# Exploring a minibinder for a Fusobacterium DUF4907 protein

The target is a DUF4907 domain-containing protein from Fusobacterium, possibly just one domain of it. Its site spans several strands and nearby loops, mixing hydrophobic, polar and acidic side chains.

Target sequence: MKKILGILTLGAILLGCNNQKVKEYQGVYTYGHEVRIFQDTKSNQGYWLYSDDDTLESLNRKLREEIETKGAVYPEVKLIIKGIDEGKATNGLAEPNDRKMKVIEYRIIDK

Starting binder, 84 residues: MRAYVFFQLDGRAYRGIATLEDGRLRIEATPVLDPDAEPLVLDAPAPDPKLFEEPSSRDFHALLKALFGGRKKPSQARMPPLPQ

Here is the predicted structure of the unmutated complex.
Amino acid sequence: MKKILGILTLGAILLGCNNQKVKEYQGVYTYGHEVRIFQDTKSNQGYWLYSDDDTLESLNRKLREEIETKGAVYPEVKLIIKGIDEGKATNGLAEPNDRKMKVIEYRIIDK
Amino acid sequence: MRAYVFFQLDGRAYRGIATLEDGRLRIEATPVLDPDAEPLVLDAPAPDPKLFEEPSSRDFHALLKALFGGRKKPSQARMPPLPQ
Repeated sequence: MKKILGILTLGAILLGCNNQKVKEYQGVYTYGHEVRIFQDTKSNQGYWLYSDDDTLESLNRKLREEIETKGAVYPEVKLIIKGIDEGKATNGLAEPNDRKMKVIEYRIIDK
Repeated sequence: MRAYVFFQLDGRAYRGIATLEDGRLRIEATPVLDPDAEPLVLDAPAPDPKLFEEPSSRDFHALLKALFGGRKKPSQARMPPLPQ
């Protein structure tokens, strides 16, 4: 007797993305050549940051300007982020064992 | 020869300077979250100087992995050029 239970199980796994929650994080974001790493102050966990829209790019533009006008190499900024921890990275500039976080919004903390 | 370095080690991000002089490699890096901490210092026989002439994340990652003897797994290893 063959059961079709495996197909339903695979479907449920694919729907697991609905478990992702927006949370608030505080830490230090480092921007530069092939670097987009946020270190969470509480957990000491690092995340590769990205956003689906122009949210993170607005911050990256400001930091790129510091590189170009002030000679910064890897500028750092303290942030509060509302974001989604998406777990281990699968490809791209993030390493396979690093974590990825989608930024929904950010606020710069002076220093 | 000098290069800026950035890498993560056990989830902690570090930034610093790699220097290749007199047949020796020296890396001094501090944690991003604690820049006033005692630097992590690595001192080893010089690698292939091509690493500083044509930096690559893959080659730098392999160097760091070898320096830690495989016990720790560095990640996000980068060697950007120094600013002018």

All structures and binding effects here are computed, not measured. Each mutant makes one substitution in the incumbent, the best binder so far, and is compared with it.

## 1. Proline 80 to histidine

Problem: Binder Pro80, in a strand, grazes target His33 and Tyr74. Which way does predicted binding move with histidine?

Solution: Sharply upward, making this the incumbent. His80 rests against target Val73, while binder Arg78 gains target Tyr74 and loses a hydrogen bond to Leu93's backbone. Histidine probably offers more reach and suits a strand better than proline.

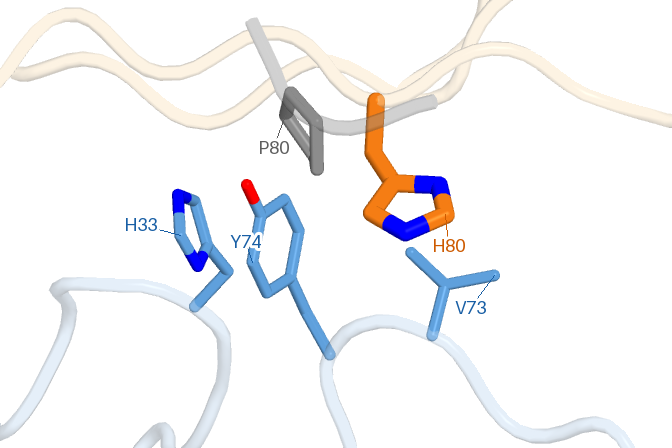
Proline 80 (gray) to histidine (orange), with target His33, Val73 and Tyr74 (blue). In every panel, a dashed line is a polar contact in that particular model; the description keeps to bonds found in a majority of the models.

## 2. Phenylalanine 6 to leucine

Problem: Binder Phe6, in the first strand, covers target Thr30, Val35, Ile37 and Tyr74. True or false: leucine boosts predicted affinity.

Solution: False; it falls, and the incumbent stays. Leu6 misses Ile37, and binder Arg12 and Arg78 also lose contacts. Leucine seems too small for this largely hydrophobic patch.

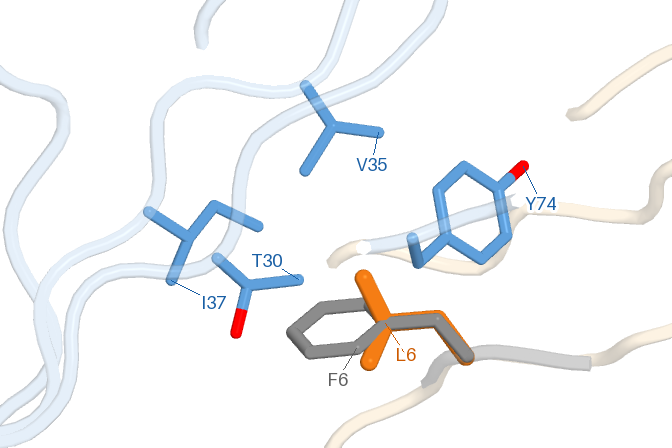
Phenylalanine 6 to leucine, with target Thr30, Val35, Ile37 and Tyr74.

## 3. Leucine 33 to phenylalanine

Problem: Binder Leu33, in a loop, nestles among target Val28, Gln39, Thr41 and Asn44. Is phenylalanine a predicted upgrade?

Solution: No, a large downgrade. The mutant cannot be placed reliably on the target, so its contacts are unknown. A rigid ring may fit poorly here.

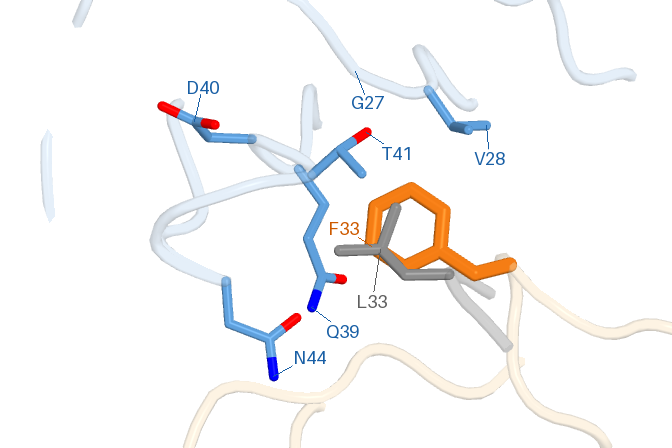
Leucine 33 to phenylalanine, with target Val28, Gln39, Thr41 and Asn44.

## 4. Alanine 13 to leucine

Problem: Binder Ala13, in the second strand, touches target Gln39. Does leucine sacrifice predicted binding strength?

Solution: Yes, heavily. Leu13 adds target Ile37 and a backbone hydrogen bond to Gln39, but binder Phe6, Gln8 and Arg12 lose their links to target Tyr74, Gln39 and Asn44, respectively. The extra bulk probably displaces its neighbors.

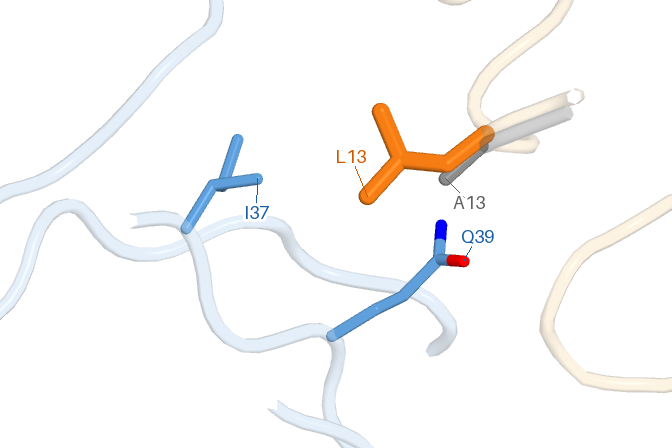
Alanine 13 to leucine, with target Ile37 and Gln39.

## 5. Glutamine 8 to methionine

Problem: Binder Gln8, in the first strand, hydrogen-bonds to target Gln39. With methionine, is the binder predicted to hold on differently?

Solution: Yes, it holds better and becomes the incumbent. Met8 lies against target Ile37 and Gly46. Hydrogen bonds form from binder Gly11, Ala13 and Ser75 to target Gly46, Gln39 and Asp98, respectively, although binder Phe6 and Ala13 lose some packing. A flexible, nonpolar chain plausibly suits Ile37 and lets the nearby backbone settle.

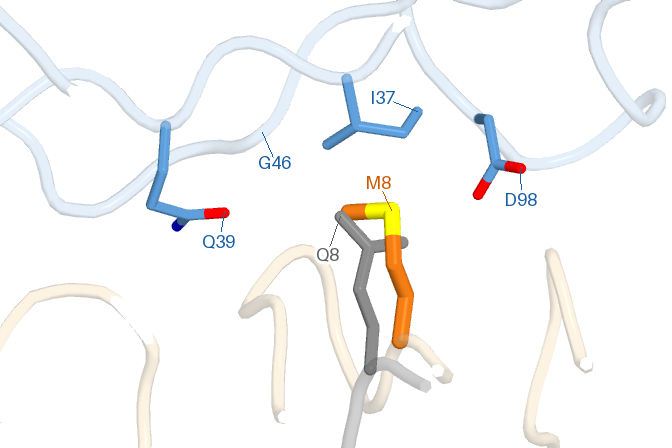
Glutamine 8 to methionine, with target Ile37, Gln39, Gly46 and Asp98.

## 6. Phenylalanine 6 to leucine, alongside Met8

Problem: Binder Phe6 now covers target Thr30, Val35 and Ile37. Which way does leucine move predicted binding in this setting?

Solution: Downward. Leu6 trades Ile37 for Tyr74. Both leucine mutants miss Ile37, suggesting that the ring's reach matters.

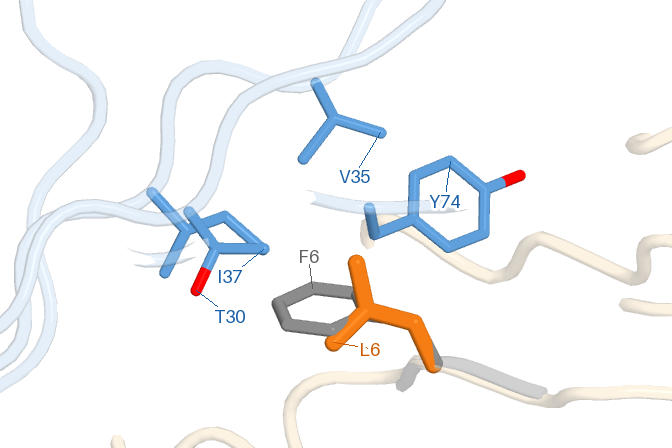
Phenylalanine 6 to leucine, with target Thr30, Val35, Ile37 and Tyr74.

## 7. Glutamine 76 to alanine

Problem: Binder Gln76, in a loop, touches target Ile37 and Trp48 and hydrogen-bonds to Asp98. True or false: alanine raises predicted affinity.

Solution: True, and this becomes the incumbent. Ala76 keeps Trp48 and gains a backbone hydrogen bond to target Glu95, while binder Met8 leaves target Gly46. A small nonpolar group may seat the loop better against the tryptophan ring.

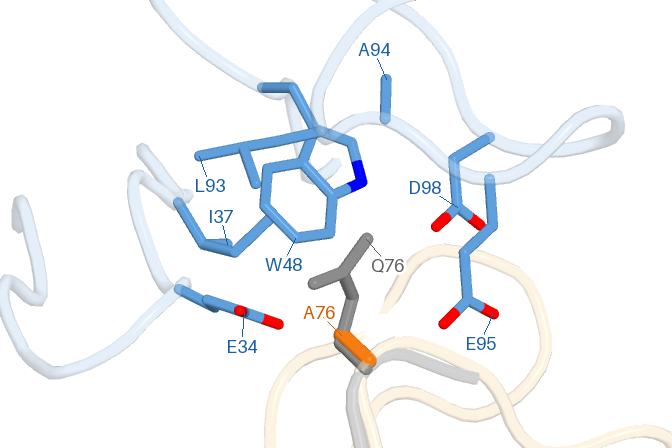
Glutamine 76 to alanine, with target Ile37, Trp48, Glu95 and Asp98.

## 8. Tyrosine 4 to leucine

Problem: Binder Tyr4, in the first strand, leans on target Val73 and Tyr74. Is leucine a predicted upgrade?

Solution: More of a sidegrade, so Tyr4 stays. Leu4 keeps both partners, binder Arg15 hydrogen-bonds to their backbones, and binder His80 reaches Tyr74. Hydrophobic cover appears sufficient without a ring.

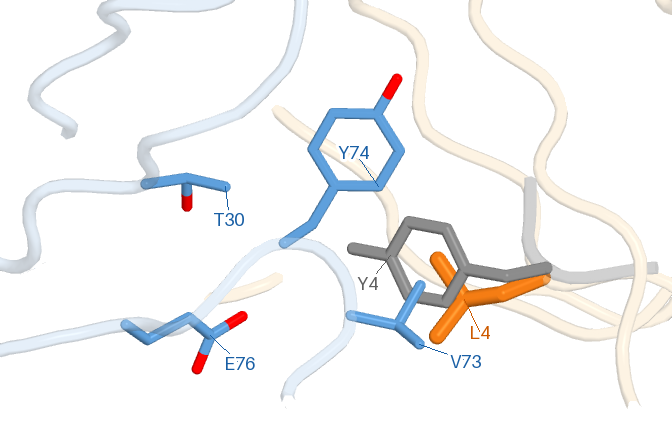
Tyrosine 4 to leucine, with target Val73 and Tyr74.

## 9. Phenylalanine 6 to tryptophan

Problem: Binder Phe6 sits over target Thr30, Val35 and Ile37. Does tryptophan cost predicted binding strength?

Solution: Yes, a great deal. Trp6 touches the same residues, so the contacts leave this unexplained. With leucine also worse, the patch may demand phenylalanine's size and shape.

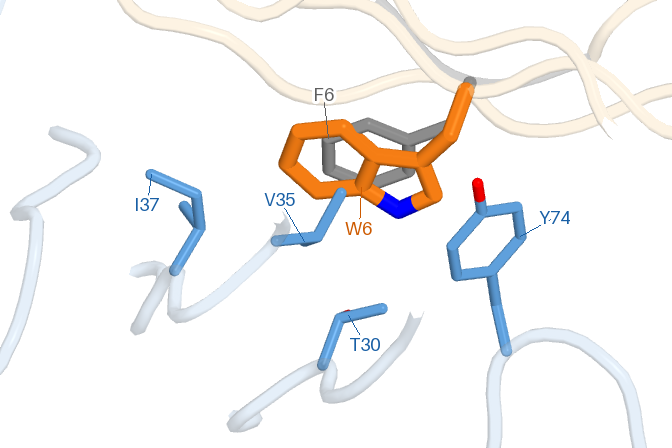
Phenylalanine 6 to tryptophan, with target Thr30, Val35 and Ile37.

## 10. Serine 75 to glutamine

Problem: Binder Ser75, in a loop, hydrogen-bonds to target Asp98. Does swapping in glutamine change the predicted hold?

Solution: Yes, it loosens greatly. Gln75 touches target Asn97 instead, binder Ala76 leaves target Trp48, and binder Gly11 loses its backbone bond to target Gly46. Glutamine is probably too long to stand in for serine.

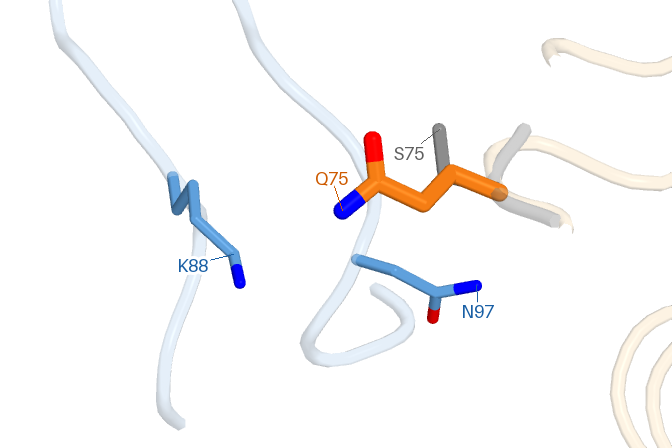
Serine 75 to glutamine, with the old binder laid onto the new pose, beside target Lys88 and Asn97.

## 11. Leucine 33 to tyrosine

Problem: Binder Leu33 contacts target Val28, Gln39, Thr41 and Asn44. Where does tyrosine take predicted binding?

Solution: Downward. Tyr33 loses Val28, and binder Gly11 loses its backbone bond to Gln39, though binder Met8 regains target Gly46. A flat ring seems a poorer match than branched leucine.

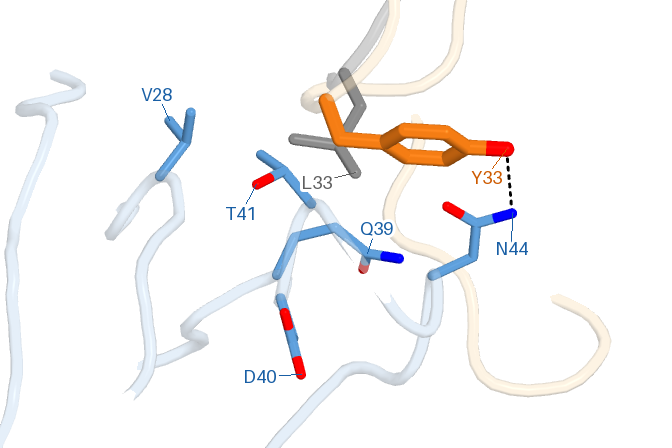
Leucine 33 to tyrosine, with target Val28, Gln39, Thr41 and Asn44.

## 12. Serine 75 to proline

Problem: Binder Ser75 hydrogen-bonds to target Asp98. True or false: proline increases predicted affinity.

Solution: False; it drops steeply. Pro75 touches target Glu95 and Asp98 but cannot donate a hydrogen bond, and binder Ala76 loses target Trp48. Packing apparently cannot replace that bond.

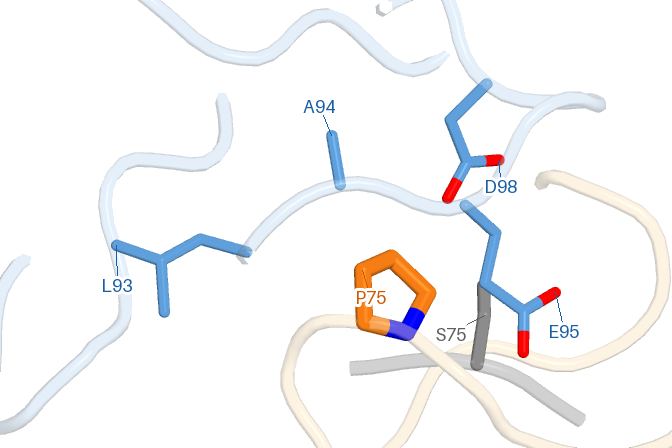
Serine 75 to proline, with target Glu95 and Asp98.

## 13. Tyrosine 4 to histidine

Problem: Binder Tyr4 rests against target Val73 and Tyr74. Is histidine a predicted upgrade?

Solution: No, a downgrade. His4 keeps both partners, while binder His80 replaces Arg78 against Tyr74, which explains little. Since leucine is tolerated, histidine's polarity may be the trouble.

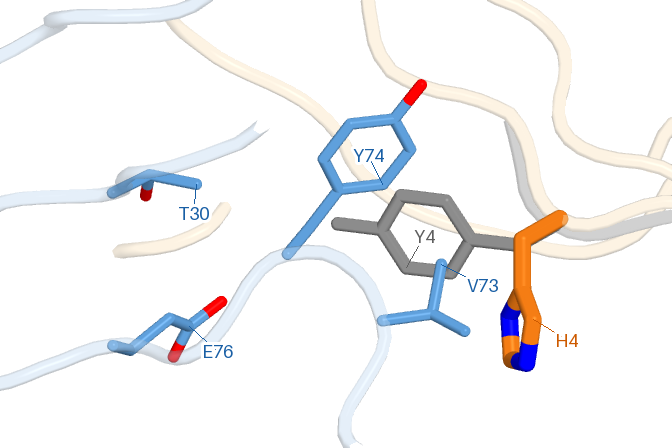
Tyrosine 4 to histidine, with target Val73 and Tyr74.

## 14. Leucine 82 to isoleucine

Problem: Binder Leu82, near the chain's end, only brushes target Val73. Does isoleucine sacrifice predicted strength?

Solution: Yes. Ile82 finds no lasting partner on the target. Branching nearer the backbone may disturb the tail, but so faint a lost contact is a thin explanation.

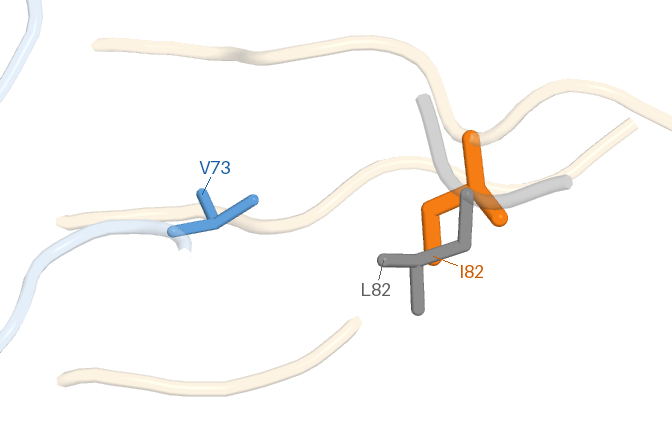
Leucine 82 to isoleucine, with target Val73.

## 15. Leucine 33 to histidine

Problem: Binder Leu33 lies among target Val28, Gln39, Thr41 and Asn44. With histidine, is the binder expected to hold on differently?

Solution: Yes, far more weakly. His33 keeps only Thr41, and binder Gly11 loses its bond to Gln39, though binder Arg78 gains one to the backbone of the target's own His33. Rings, polar or not, appear to fit this spot badly.

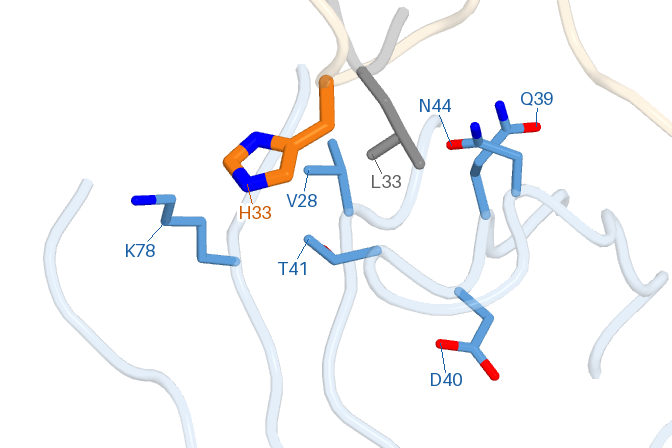
Leucine 33 to histidine, with target Val28, Gln39, Thr41 and Asn44.

## 16. Arginine 78 to methionine

Problem: Binder Arg78, in a strand, touches target Glu34, Val35 and Tyr74 and hydrogen-bonds to Glu34's backbone. Which way does methionine move predicted binding?

Solution: Nowhere much, so Arg78 stays. Met78 trades Glu34 for target His33, while binder Ala76 and His80 gain target Ile37 and Tyr74, respectively. The new packing may offset the lost bond, and the charge seems dispensable.

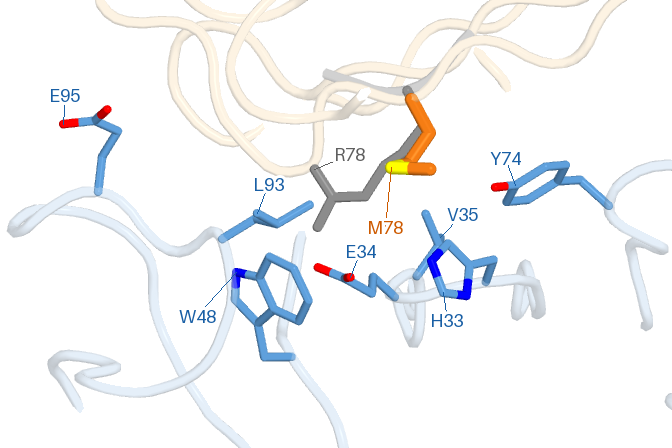
Arginine 78 to methionine, with target His33, Glu34, Val35 and Tyr74.

## 17. Serine 75 to phenylalanine

Problem: Binder Ser75 shares a hydrogen bond with target Asp98. True or false: phenylalanine boosts predicted affinity.

Solution: False; it plunges. Phe75 meets Asp98 without the bond, and binder Gly11 loses target Gly46, though binder Val32 gains target Glu76. Every replacement tried for Ser75 loses the Asp98 bond, suggesting that the small hydroxyl anchors this loop.

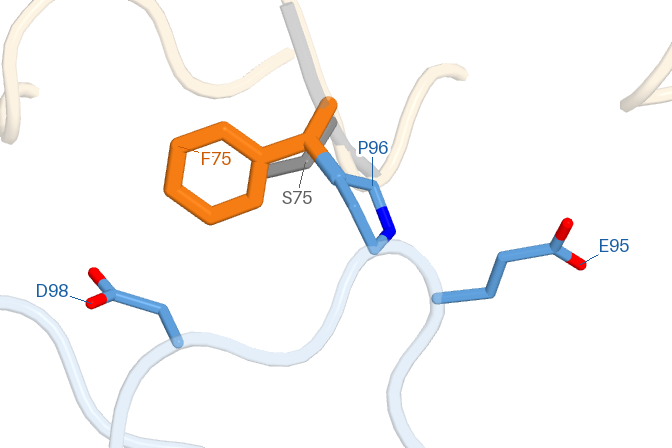
Serine 75 to phenylalanine, with target Glu95, Pro96 and Asp98.

## 18. Valine 32 to lysine

Problem: Binder Val32, in a loop, touches target Val28. Is lysine a predicted upgrade?

Solution: No, a severe downgrade. Lys32 contacts target Val28, Gln39 and Glu76 and hydrogen-bonds to Thr30 and the backbones of Val28 and Ile37. Stripping water from its charge may cost more than these contacts repay.

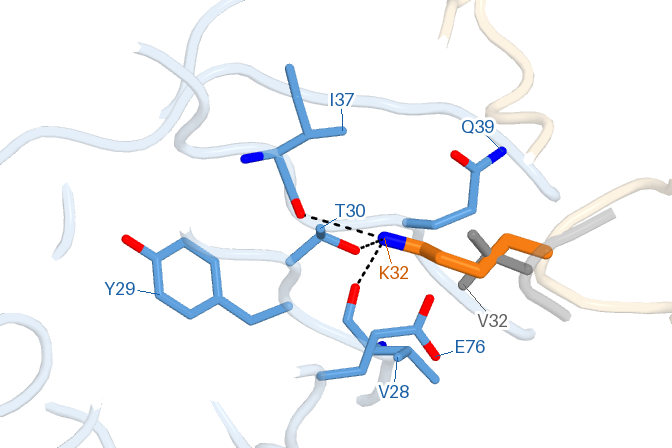
Valine 32 to lysine, with target Val28, Thr30, Ile37, Gln39 and Glu76.

## 19. Alanine 76 to serine

Problem: Binder Ala76 touches target Trp48, and its backbone hydrogen-bonds to target Glu95. Does serine sacrifice predicted strength?

Solution: Yes. Ser76 hydrogen-bonds to target Trp48 and Asp98, and binder Met8 regains target Gly46, but the Glu95 bond goes and binder Arg78 leaves target Tyr74. Like glutamine, serine bonds to Asp98 rather than Glu95, perhaps drawing the loop into a poorer position.

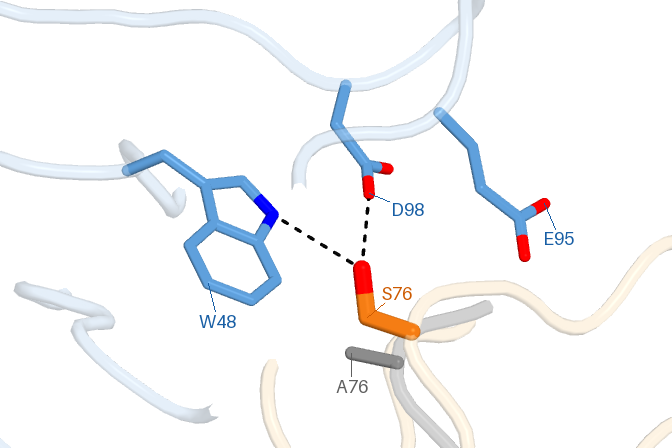
Alanine 76 to serine, with target Trp48, Glu95 and Asp98.

## The best design

Mutant 7 is the best overall, carrying proline 80 to histidine, glutamine 8 to methionine and glutamine 76 to alanine. It is predicted to bind far better than the starting binder, with a confidently modelled interface.

Final sequence: MRAYVFFMLDGRAYRGIATLEDGRLRIEATPVLDPDAEPLVLDAPAPDPKLFEEPSSRDFHALLKALFGGRKKPSAARMHPLPQ

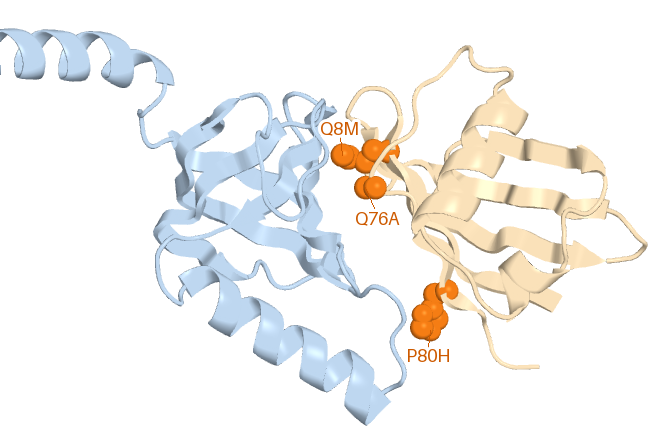
The final complex, with the target pale blue, the binder pale orange and the substituted side chains as orange spheres.

## What this target wants

The predictions favor closely fitted nonpolar side chains along the target's strands: binder Phe6 over target Thr30, Val35 and Ile37, Met8 beside Ile37, and Val32 and Leu33 against Val28. Small Ala13 appears to leave room for backbone hydrogen bonds to target Gln39 and Gly46. Binder Arg15 forms a salt bridge with target Glu76, though its importance is untested.

At the target's loops, they favor binder Ser75 for its bond to Asp98, Ala76 for meeting Trp48 and Glu95, and His80 against Val73. Binder position 4 accepts hydrophobic tyrosine or leucine, and position 78 a long arginine or methionine.

They disfavor leucine or tryptophan at binder position 6, added bulk at 13 or 75, rings at 33, lysine at 32, histidine at 4, polar side chains at 76 and isoleucine at 82. Extra contacts alone do not assure better predicted binding, especially when they displace existing ones.